Client: One aspartate stands out in my target, a DUF2187 domain-containing protein from Lapidilactobacillus. It sits in an acidic loop, between a glutamate and a methionine. The target sequence is: MEITAIKIGDQFKCQVKEDMDYHFTGEVEKIYEHAVLLHIIEHDARDNENVYELNNRIVVNCKQLSAIA

My starting antibody Fv is: VH: QVQLVQSGAEVKKPGSSVKVSCKASGGTASLYRVSWVRQAPGQGLEWMGWILSKDGSTNYAQKFQGRVIITADESSNTAYMELNSLKSEDTAVYYCAKRTYYIHEEDGYLHARLLTIWGQGTMVTVSS VL: DIVLTQTPLSLPVSLGDQASISCRSSQSLLDSNGYSRLHWYLQKPGQSPKLLIYKASYRASGVPDRFSGSGSGTDFTLKISRVEAEDLGVYFCSQETEDSIVTFGAGTKLELK

Co-folded model of the target and the binder:
Amino acid sequence: MEITAIKIGDQFKCQVKEDMDYHFTGEVEKIYEHAVLLHIIEHDARDNENVYELNNRIVVNCKQLSAIA
Amino acid sequence: QVQLVQSGAEVKKPGSSVKVSCKASGGTASLYRVSWVRQAPGQGLEWMGWILSKDGSTNYAQKFQGRVIITADESSNTAYMELNSLKSEDTAVYYCAKRTYYIHEEDGYLHARLLTIWGQGTMVTVSS
Amino acid sequence: DIVLTQTPLSLPVSLGDQASISCRSSQSLLDSNGYSRLHWYLQKPGQSPKLLIYKASYRASGVPDRFSGSGSGTDFTLKISRVEAEDLGVYFCSQETEDSIVTFGAGTKLELK
Repeated sequence: MEITAIKIGDQFKCQVKEDMDYHFTGEVEKIYEHAVLLHIIEHDARDNENVYELNNRIVVNCKQLSAIA
Repeated sequence: QVQLVQSGAEVKKPGSSVKVSCKASGGTASLYRVSWVRQAPGQGLEWMGWILSKDGSTNYAQKFQGRVIITADESSNTAYMELNSLKSEDTAVYYCAKRTYYIHEEDGYLHARLLTIWGQGTMVTVSS
Repeated sequence: DIVLTQTPLSLPVSLGDQASISCRSSQSLLDSNGYSRLHWYLQKPGQSPKLLIYKASYRASGVPDRFSGSGSGTDFTLKISRVEAEDLGVYFCSQETEDSIVTFGAGTKLELK
């Protein structure tokens, strides 16, 4: 996904194995040069501790964002 | 604060097996993803594998494939590492280590997930 | 597989010296966010390793500012501006892949002359 095509409030499906063990859905809160700050709005229950430690926020590179079908 | 407490030192004969335990305690203690790392006397650190306690999935370093079994018991917050067919070269201190997040202080959105909490180590001596 | 090569393997110092330790990776450690997945640990005698630096240059909580990390991609350096007695021990660089496969450098022993 190109950073210029992303708007605040857009929702994306993500998998960032470094930080989360399963897929999650995030909503864009802030846009950086090559990445976005996502509010995690849906996640696998097995990631509950990870989401808690992240305070529901994760920075994800725009290349790792997938459109929701 | 989460602490990892390991089982005591062991002396084993070649060809036998050892099973080392690693119990998480304190705070909101949870194993989650635990790695095992060993260190032979006077040598460096050698990663053996990890377990994700929530689904039992594992990943083993190629050197230990077929000899190592890593398991976890969610009800007791305890991980185990079993090493089979012991050789004298397996004499080492065995550590468990838990991945946690390190969050950048000025911007709580920048973070890293890496091995930050280590057990005290378990000496395993393999001798005839 | 990724190989981390540390130099030197032994670094004799006097207290108050500046110390510099290199770690070179056989492959780039840059992640998709532009951070290098290169970390530094200190293992003091008789202790388990403790995290010093994460993502090449960020100090872990409680680590004094005399420790600094630099570098990107494949070449990394850990510097201690003024060595204190508590800094003696073995320094390891490490990396983790996206699948959490971990590699350590061979270690650098910081010891008194």

Consultant: All structures and binding effects here are computed, not measured. Residues are numbered sequentially along each chain, so your aspartate is target D19. The starting Fv has no reliable placement on the target, and it serves as the current lead.

Client: What does light-chain N33D, in CDR-L1, do?

Consultant: It is predicted to diminish binding. The mutation turns a neutral amide into an acid, which might be unwelcome near an acidic target. Neither version docks convincingly, though, so that is a guess. N33 stays.

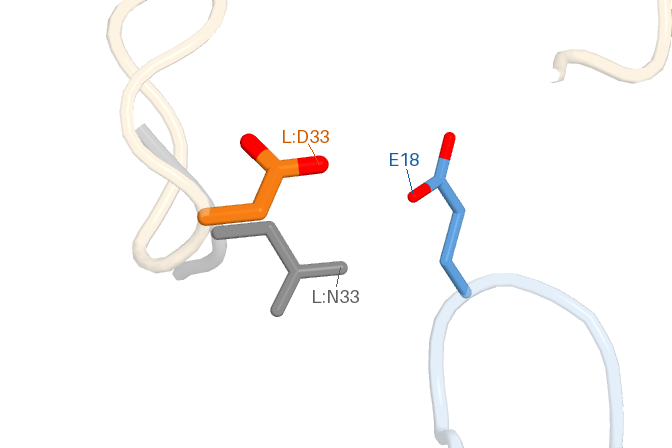
Light-chain N33D near target E18, with the old binder laid onto the new pose, the old side chain in gray, the new in orange and target residues in blue. Throughout, dashed lines are the polar contacts of just the one model drawn; the description keeps to bonds found in a majority of the models.

Client: How about heavy-chain Y101S, in CDR-H3?

Consultant: Predicted binding is about the same, so Y101 remains. A large aromatic ring gives way to a small hydroxyl side chain, but with both placements uncertain, we learn little about what the position needs.

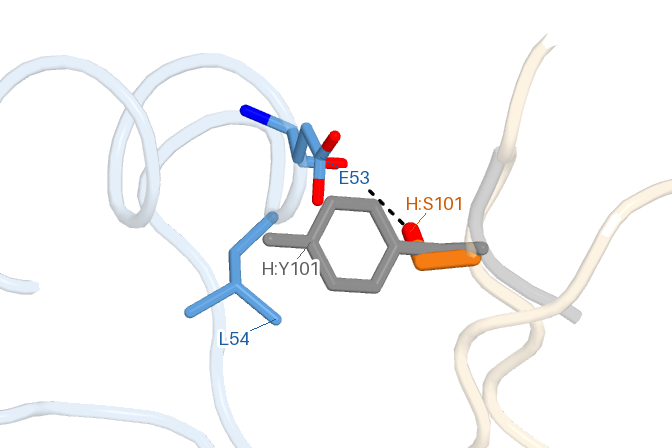
Heavy-chain Y101S with target E53 and L54, the old binder laid onto the new pose.

Client: And heavy-chain D55S, in CDR-H2?

Consultant: That is predicted to leave binding essentially unchanged. The serine removes a negative charge and just grazes target E49, too little contact to suggest a useful interaction. The current lead keeps D55.

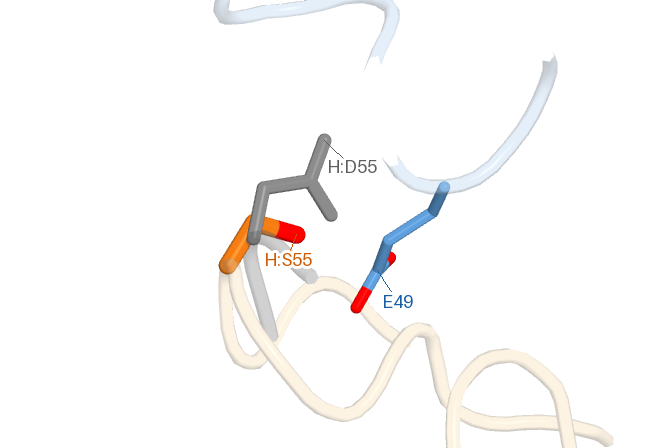
Heavy-chain D55S with target E49, the old binder laid onto the new pose.

Client: What happens with heavy-chain R99D, in CDR-H3?

Consultant: This mutant is predicted to diminish binding and is dropped. Reversing a positive charge could be costly against an acidic surface, although neither model is settled enough to identify a partner.

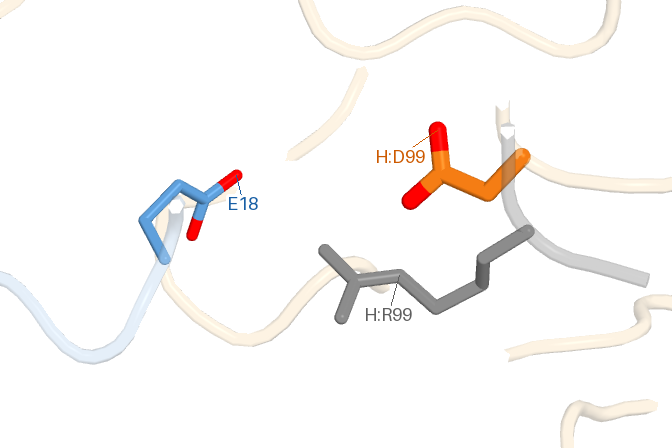
Heavy-chain R99D with target E18.

Client: What about heavy-chain R113L, further along that loop?

Consultant: Leucine there is also predicted to diminish binding, so R113 stays. It gives up both the charge and the hydrogen-bond donors of arginine. The docking remains unresolved, and no particular contact explains the loss.

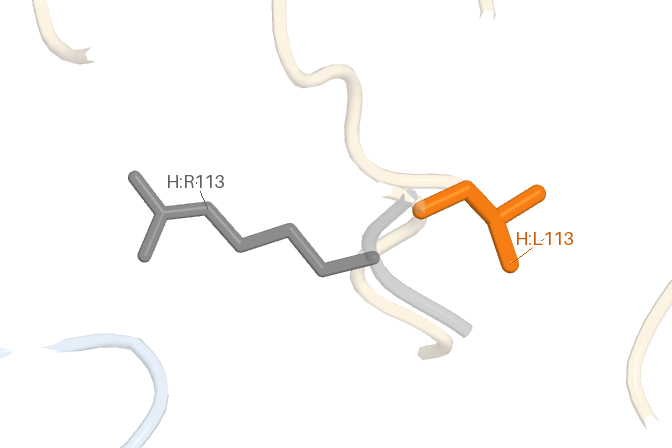
Heavy-chain R113L, the old binder laid onto the new pose, with no target residue close enough to draw.

Client: And heavy-chain Y109R, also in CDR-H3?

Consultant: The prediction hardly moves, and Y109 is retained. The Fv still has no dependable position on the target, so adding a positive charge is apparently not enough by itself.

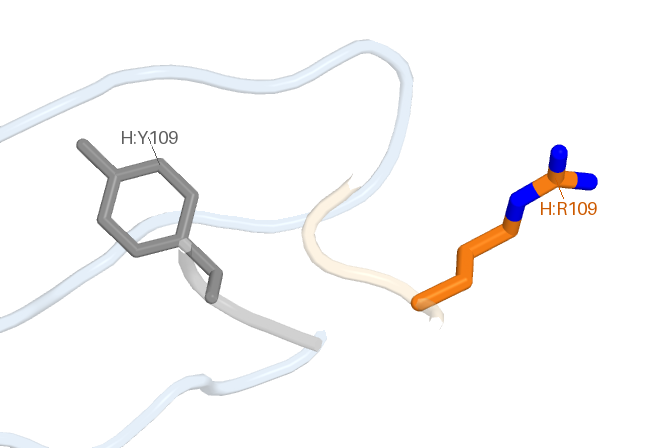
Heavy-chain Y109R, the old binder laid onto the new pose, with no target residue close enough to draw.

Client: How does light-chain E98Q, in CDR-L3, fare?

Consultant: It makes no real difference to predicted binding. Glutamine keeps roughly the shape of glutamate without the charge, but the placement is as uncertain as before. E98 stays.

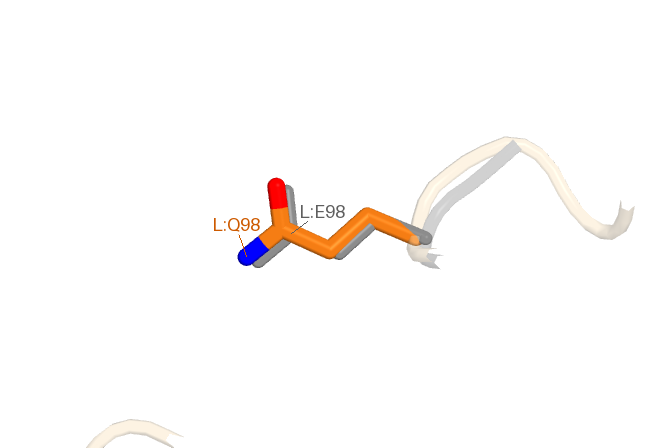
Light-chain E98Q, the old binder laid onto the new pose, with no target residue close enough to draw.

Client: What about light-chain S32N, in CDR-L1?

Consultant: It is predicted to boost binding greatly and becomes the current lead. The Fv now settles into a defined position, with light-chain N32 resting against target N61, on a strand, and making a backbone hydrogen bond to it. The larger asparagine may fit that polar spot better or favor a suitable loop shape. One small contact does not fully explain so large a gain.

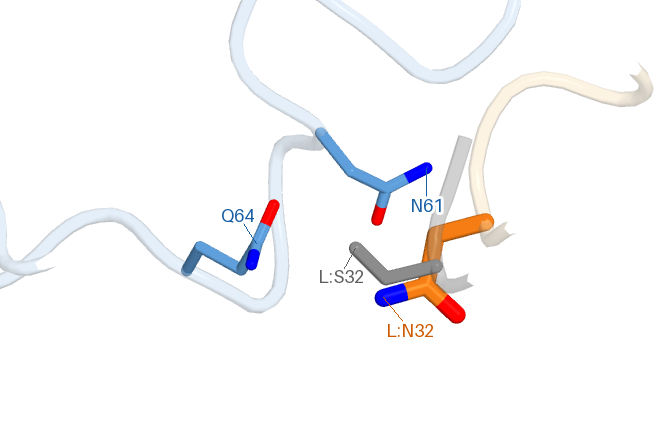
Light-chain S32N with target N61 and Q64.

Client: With that carried forward, what does heavy-chain I103P do in CDR-H3?

Consultant: Proline is predicted to diminish binding sharply. The isoleucine only brushes target E53 and L54, on a helix, yet the mutant loses its defined placement altogether. Proline restricts the backbone and lacks an amide hydrogen, so a distorted loop seems likelier than the loss of those light contacts. I103 stays.

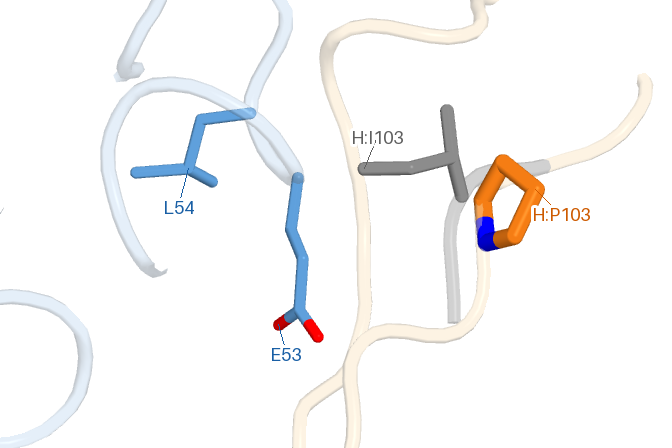
Heavy-chain I103P with target E53 and L54.

Client: And light-chain R37F, in CDR-L1?

Consultant: This one is predicted to diminish binding by a wide margin, and we keep R37. The arginine lies against target E18 and forms a salt bridge with it, whereas phenylalanine scarcely reaches it. Elsewhere, heavy-chain L52 and K54 come away from target D21 and Y22, though some other contacts form. The likely lesson is that this glutamate needs a positive partner, which a nonpolar ring cannot be.

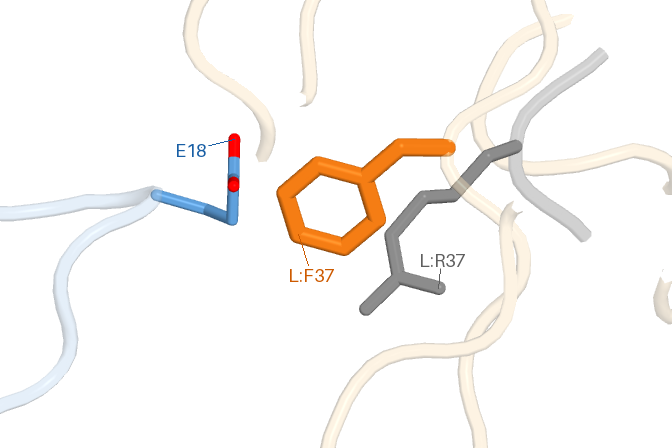
Light-chain R37F with target E18.

Client: What happens with heavy-chain Y101F?

Consultant: It is predicted to diminish binding strongly. In the current lead, the tyrosine nestles against target D19, N50, E53 and L54 and hydrogen bonds to the D19 backbone. Phenylalanine keeps all four neighbors and adds a backbone hydrogen bond to E53, but loses the bond to D19. Other contacts shift too, with light-chain N32 no longer resting against target N61. Since the only chemical difference is a hydroxyl, that polar group probably helps seat the loop. Y101 remains.

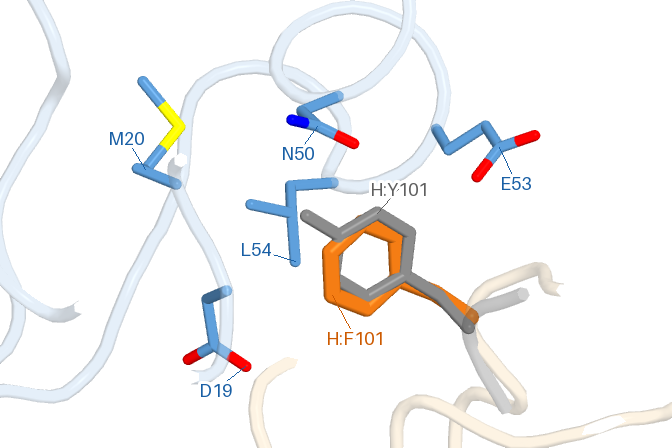
Heavy-chain Y101F with target D19, M20, N50, E53 and L54.

Client: How about heavy-chain H111Q, in CDR-H3?

Consultant: Glutamine is predicted to boost binding, making this mutant the current lead. The histidine hydrogen bonds to target D19 and lies against L54 and I58. Glutamine preserves those contacts, fits more closely against D19 and V59, and adds a hydrogen bond to the V59 backbone. Heavy-chain Y109 also gains contacts with target Y32, L54 and V59. A flexible amide, able to donate and accept hydrogen bonds, seems better suited to linking the acidic loop with the strand.

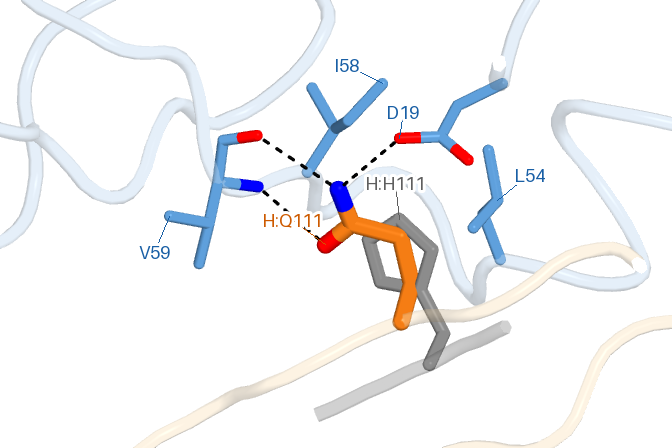
Heavy-chain H111Q with target D19, L54, I58 and V59.

Client: On that background, what does heavy-chain Y101L do?

Consultant: It is predicted to diminish binding severely and is set aside. Leucine still meets target E53 and L54, but loses tyrosine's contacts with D19 and N50, including the hydrogen bond. Heavy-chain R113 also trades its salt bridge with target D21 for one with E53. As with phenylalanine, hydrophobic bulk alone appears insufficient here.

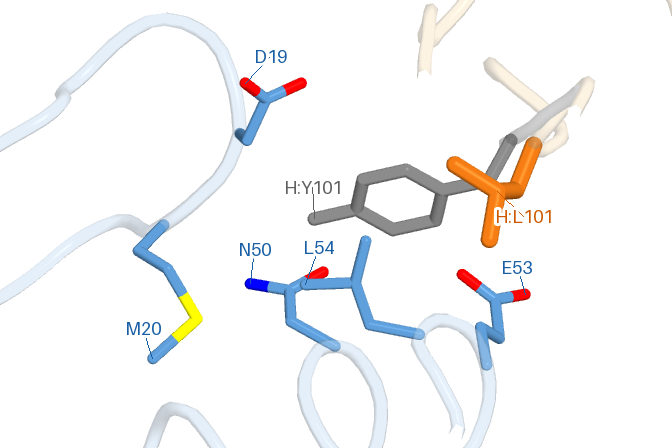
Heavy-chain Y101L with target D19, M20, N50, E53 and L54.

Client: And heavy-chain Y101H?

Consultant: Histidine is predicted to boost binding, and the current lead now carries it. It lies less closely against target D19 than tyrosine does, but keeps the hydrogen bond to that backbone and still contacts N50, E53 and L54. It also adds two hydrogen bonds with E53, one involving backbone. New salt bridges join heavy-chain K98 to target E49 and heavy-chain E105 to target R57, while heavy-chain Y109 loses its bond to target Y32.

A ring that can hydrogen bond seems to be what this position favors. Serine's neutral result comes from an Fv without a settled placement, so it does not test that idea.

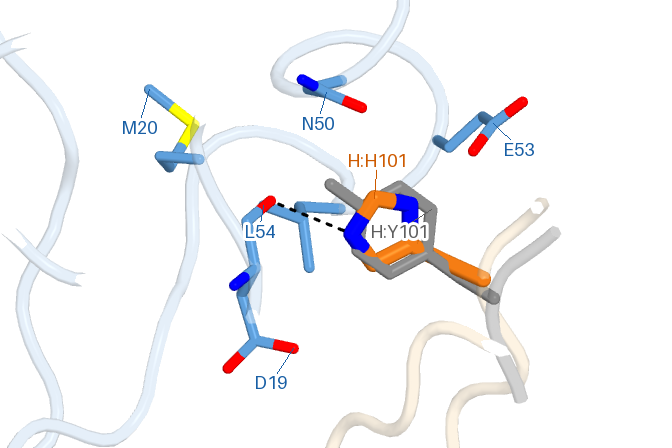
Heavy-chain Y101H with target D19, M20, N50, E53 and L54.

Client: What about heavy-chain K54Y, in CDR-H2?

Consultant: Binding is predicted to stay about level, so K54 is kept. Lysine and tyrosine both lean against target R46, suggesting that this contact tolerates different side chains. Heavy-chain R99 gains a hydrogen bond to the target E18 backbone, while heavy-chain Y32 loses its hold on R46. Those shifts may offset each other.

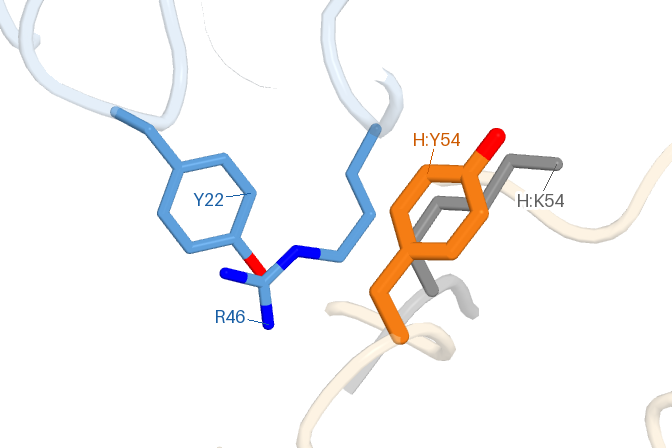
Heavy-chain K54Y with target Y22 and R46.

Client: And heavy-chain Q111L?

Consultant: That mutation is predicted to diminish binding drastically, so Q111 stays. The glutamine hydrogen bonds to target D19 and the V59 backbone while lying against L54, I58 and V59. With leucine, the Fv no longer docks reliably. Those hydrophobic neighbors might seem to invite it, but its side chain cannot make the hydrogen bond to D19 that histidine and glutamine share.

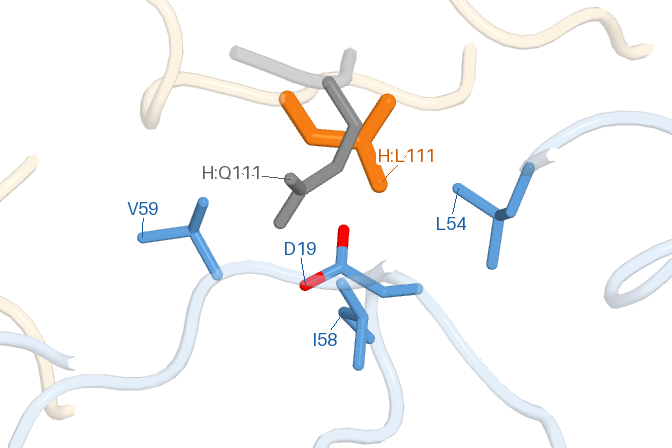
Heavy-chain Q111L with target D19, L54, I58 and V59.

Client: Which design comes out best overall?

Consultant: The one combining light-chain S32N with heavy-chain Y101H/H111Q. It is predicted to bind far better than the starting Fv, with a confidently modelled interface. Its sequence is: VH: QVQLVQSGAEVKKPGSSVKVSCKASGGTASLYRVSWVRQAPGQGLEWMGWILSKDGSTNYAQKFQGRVIITADESSNTAYMELNSLKSEDTAVYYCAKRTHYIHEEDGYLQARLLTIWGQGTMVTVSS VL: DIVLTQTPLSLPVSLGDQASISCRSSQSLLDNNGYSRLHWYLQKPGQSPKLLIYKASYRASGVPDRFSGSGSGTDFTLKISRVEAEDLGVYFCSQETEDSIVTFGAGTKLELK

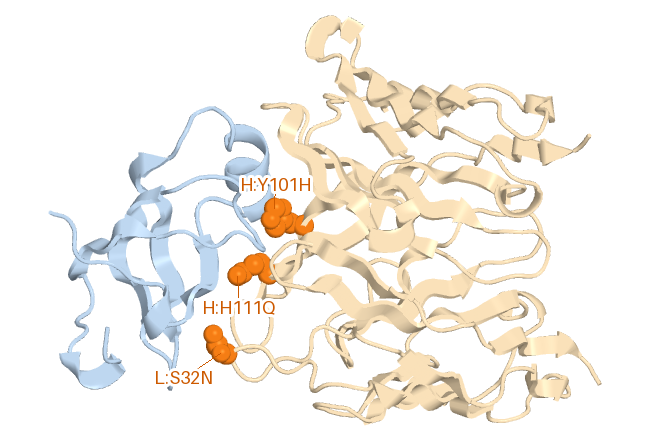
The whole final complex, with the target pale blue, the binder pale orange and side chains that differ from the start as orange spheres.

Client: So what does this target want from a binder?

Consultant: The predictions favor hydrogen-bonding side chains around target D19. At heavy-chain 101, a polar ring, histidine ahead of tyrosine, links the D19 backbone to the helix bearing E53 and L54. At heavy-chain 111, glutamine links D19 to the strand at V59. On the light chain, they favor asparagine at 32 beside target N61 and arginine at 37 opposite target E18.

The final model suggests further supports, though with less direct evidence. Heavy-chain R33 and R113 pair with target D21, and light-chain N33 hydrogen bonds to target N61. Heavy-chain Y32 lies along target R46, E49 and N50, while heavy-chain Y109 covers target L37, R57 and V59.

The predictions argue against nonpolar replacements at heavy-chain 101, 111 and 113 or light-chain 37, proline at heavy-chain 103, and acids at heavy-chain 99 or light-chain 33. The results at 99, 113 and 33 come from uncertain placements and deserve more caution. Overall, they favor positive partners for the acidic loop, and side chains that can cover the neighboring hydrophobic patch while still making their hydrogen bonds.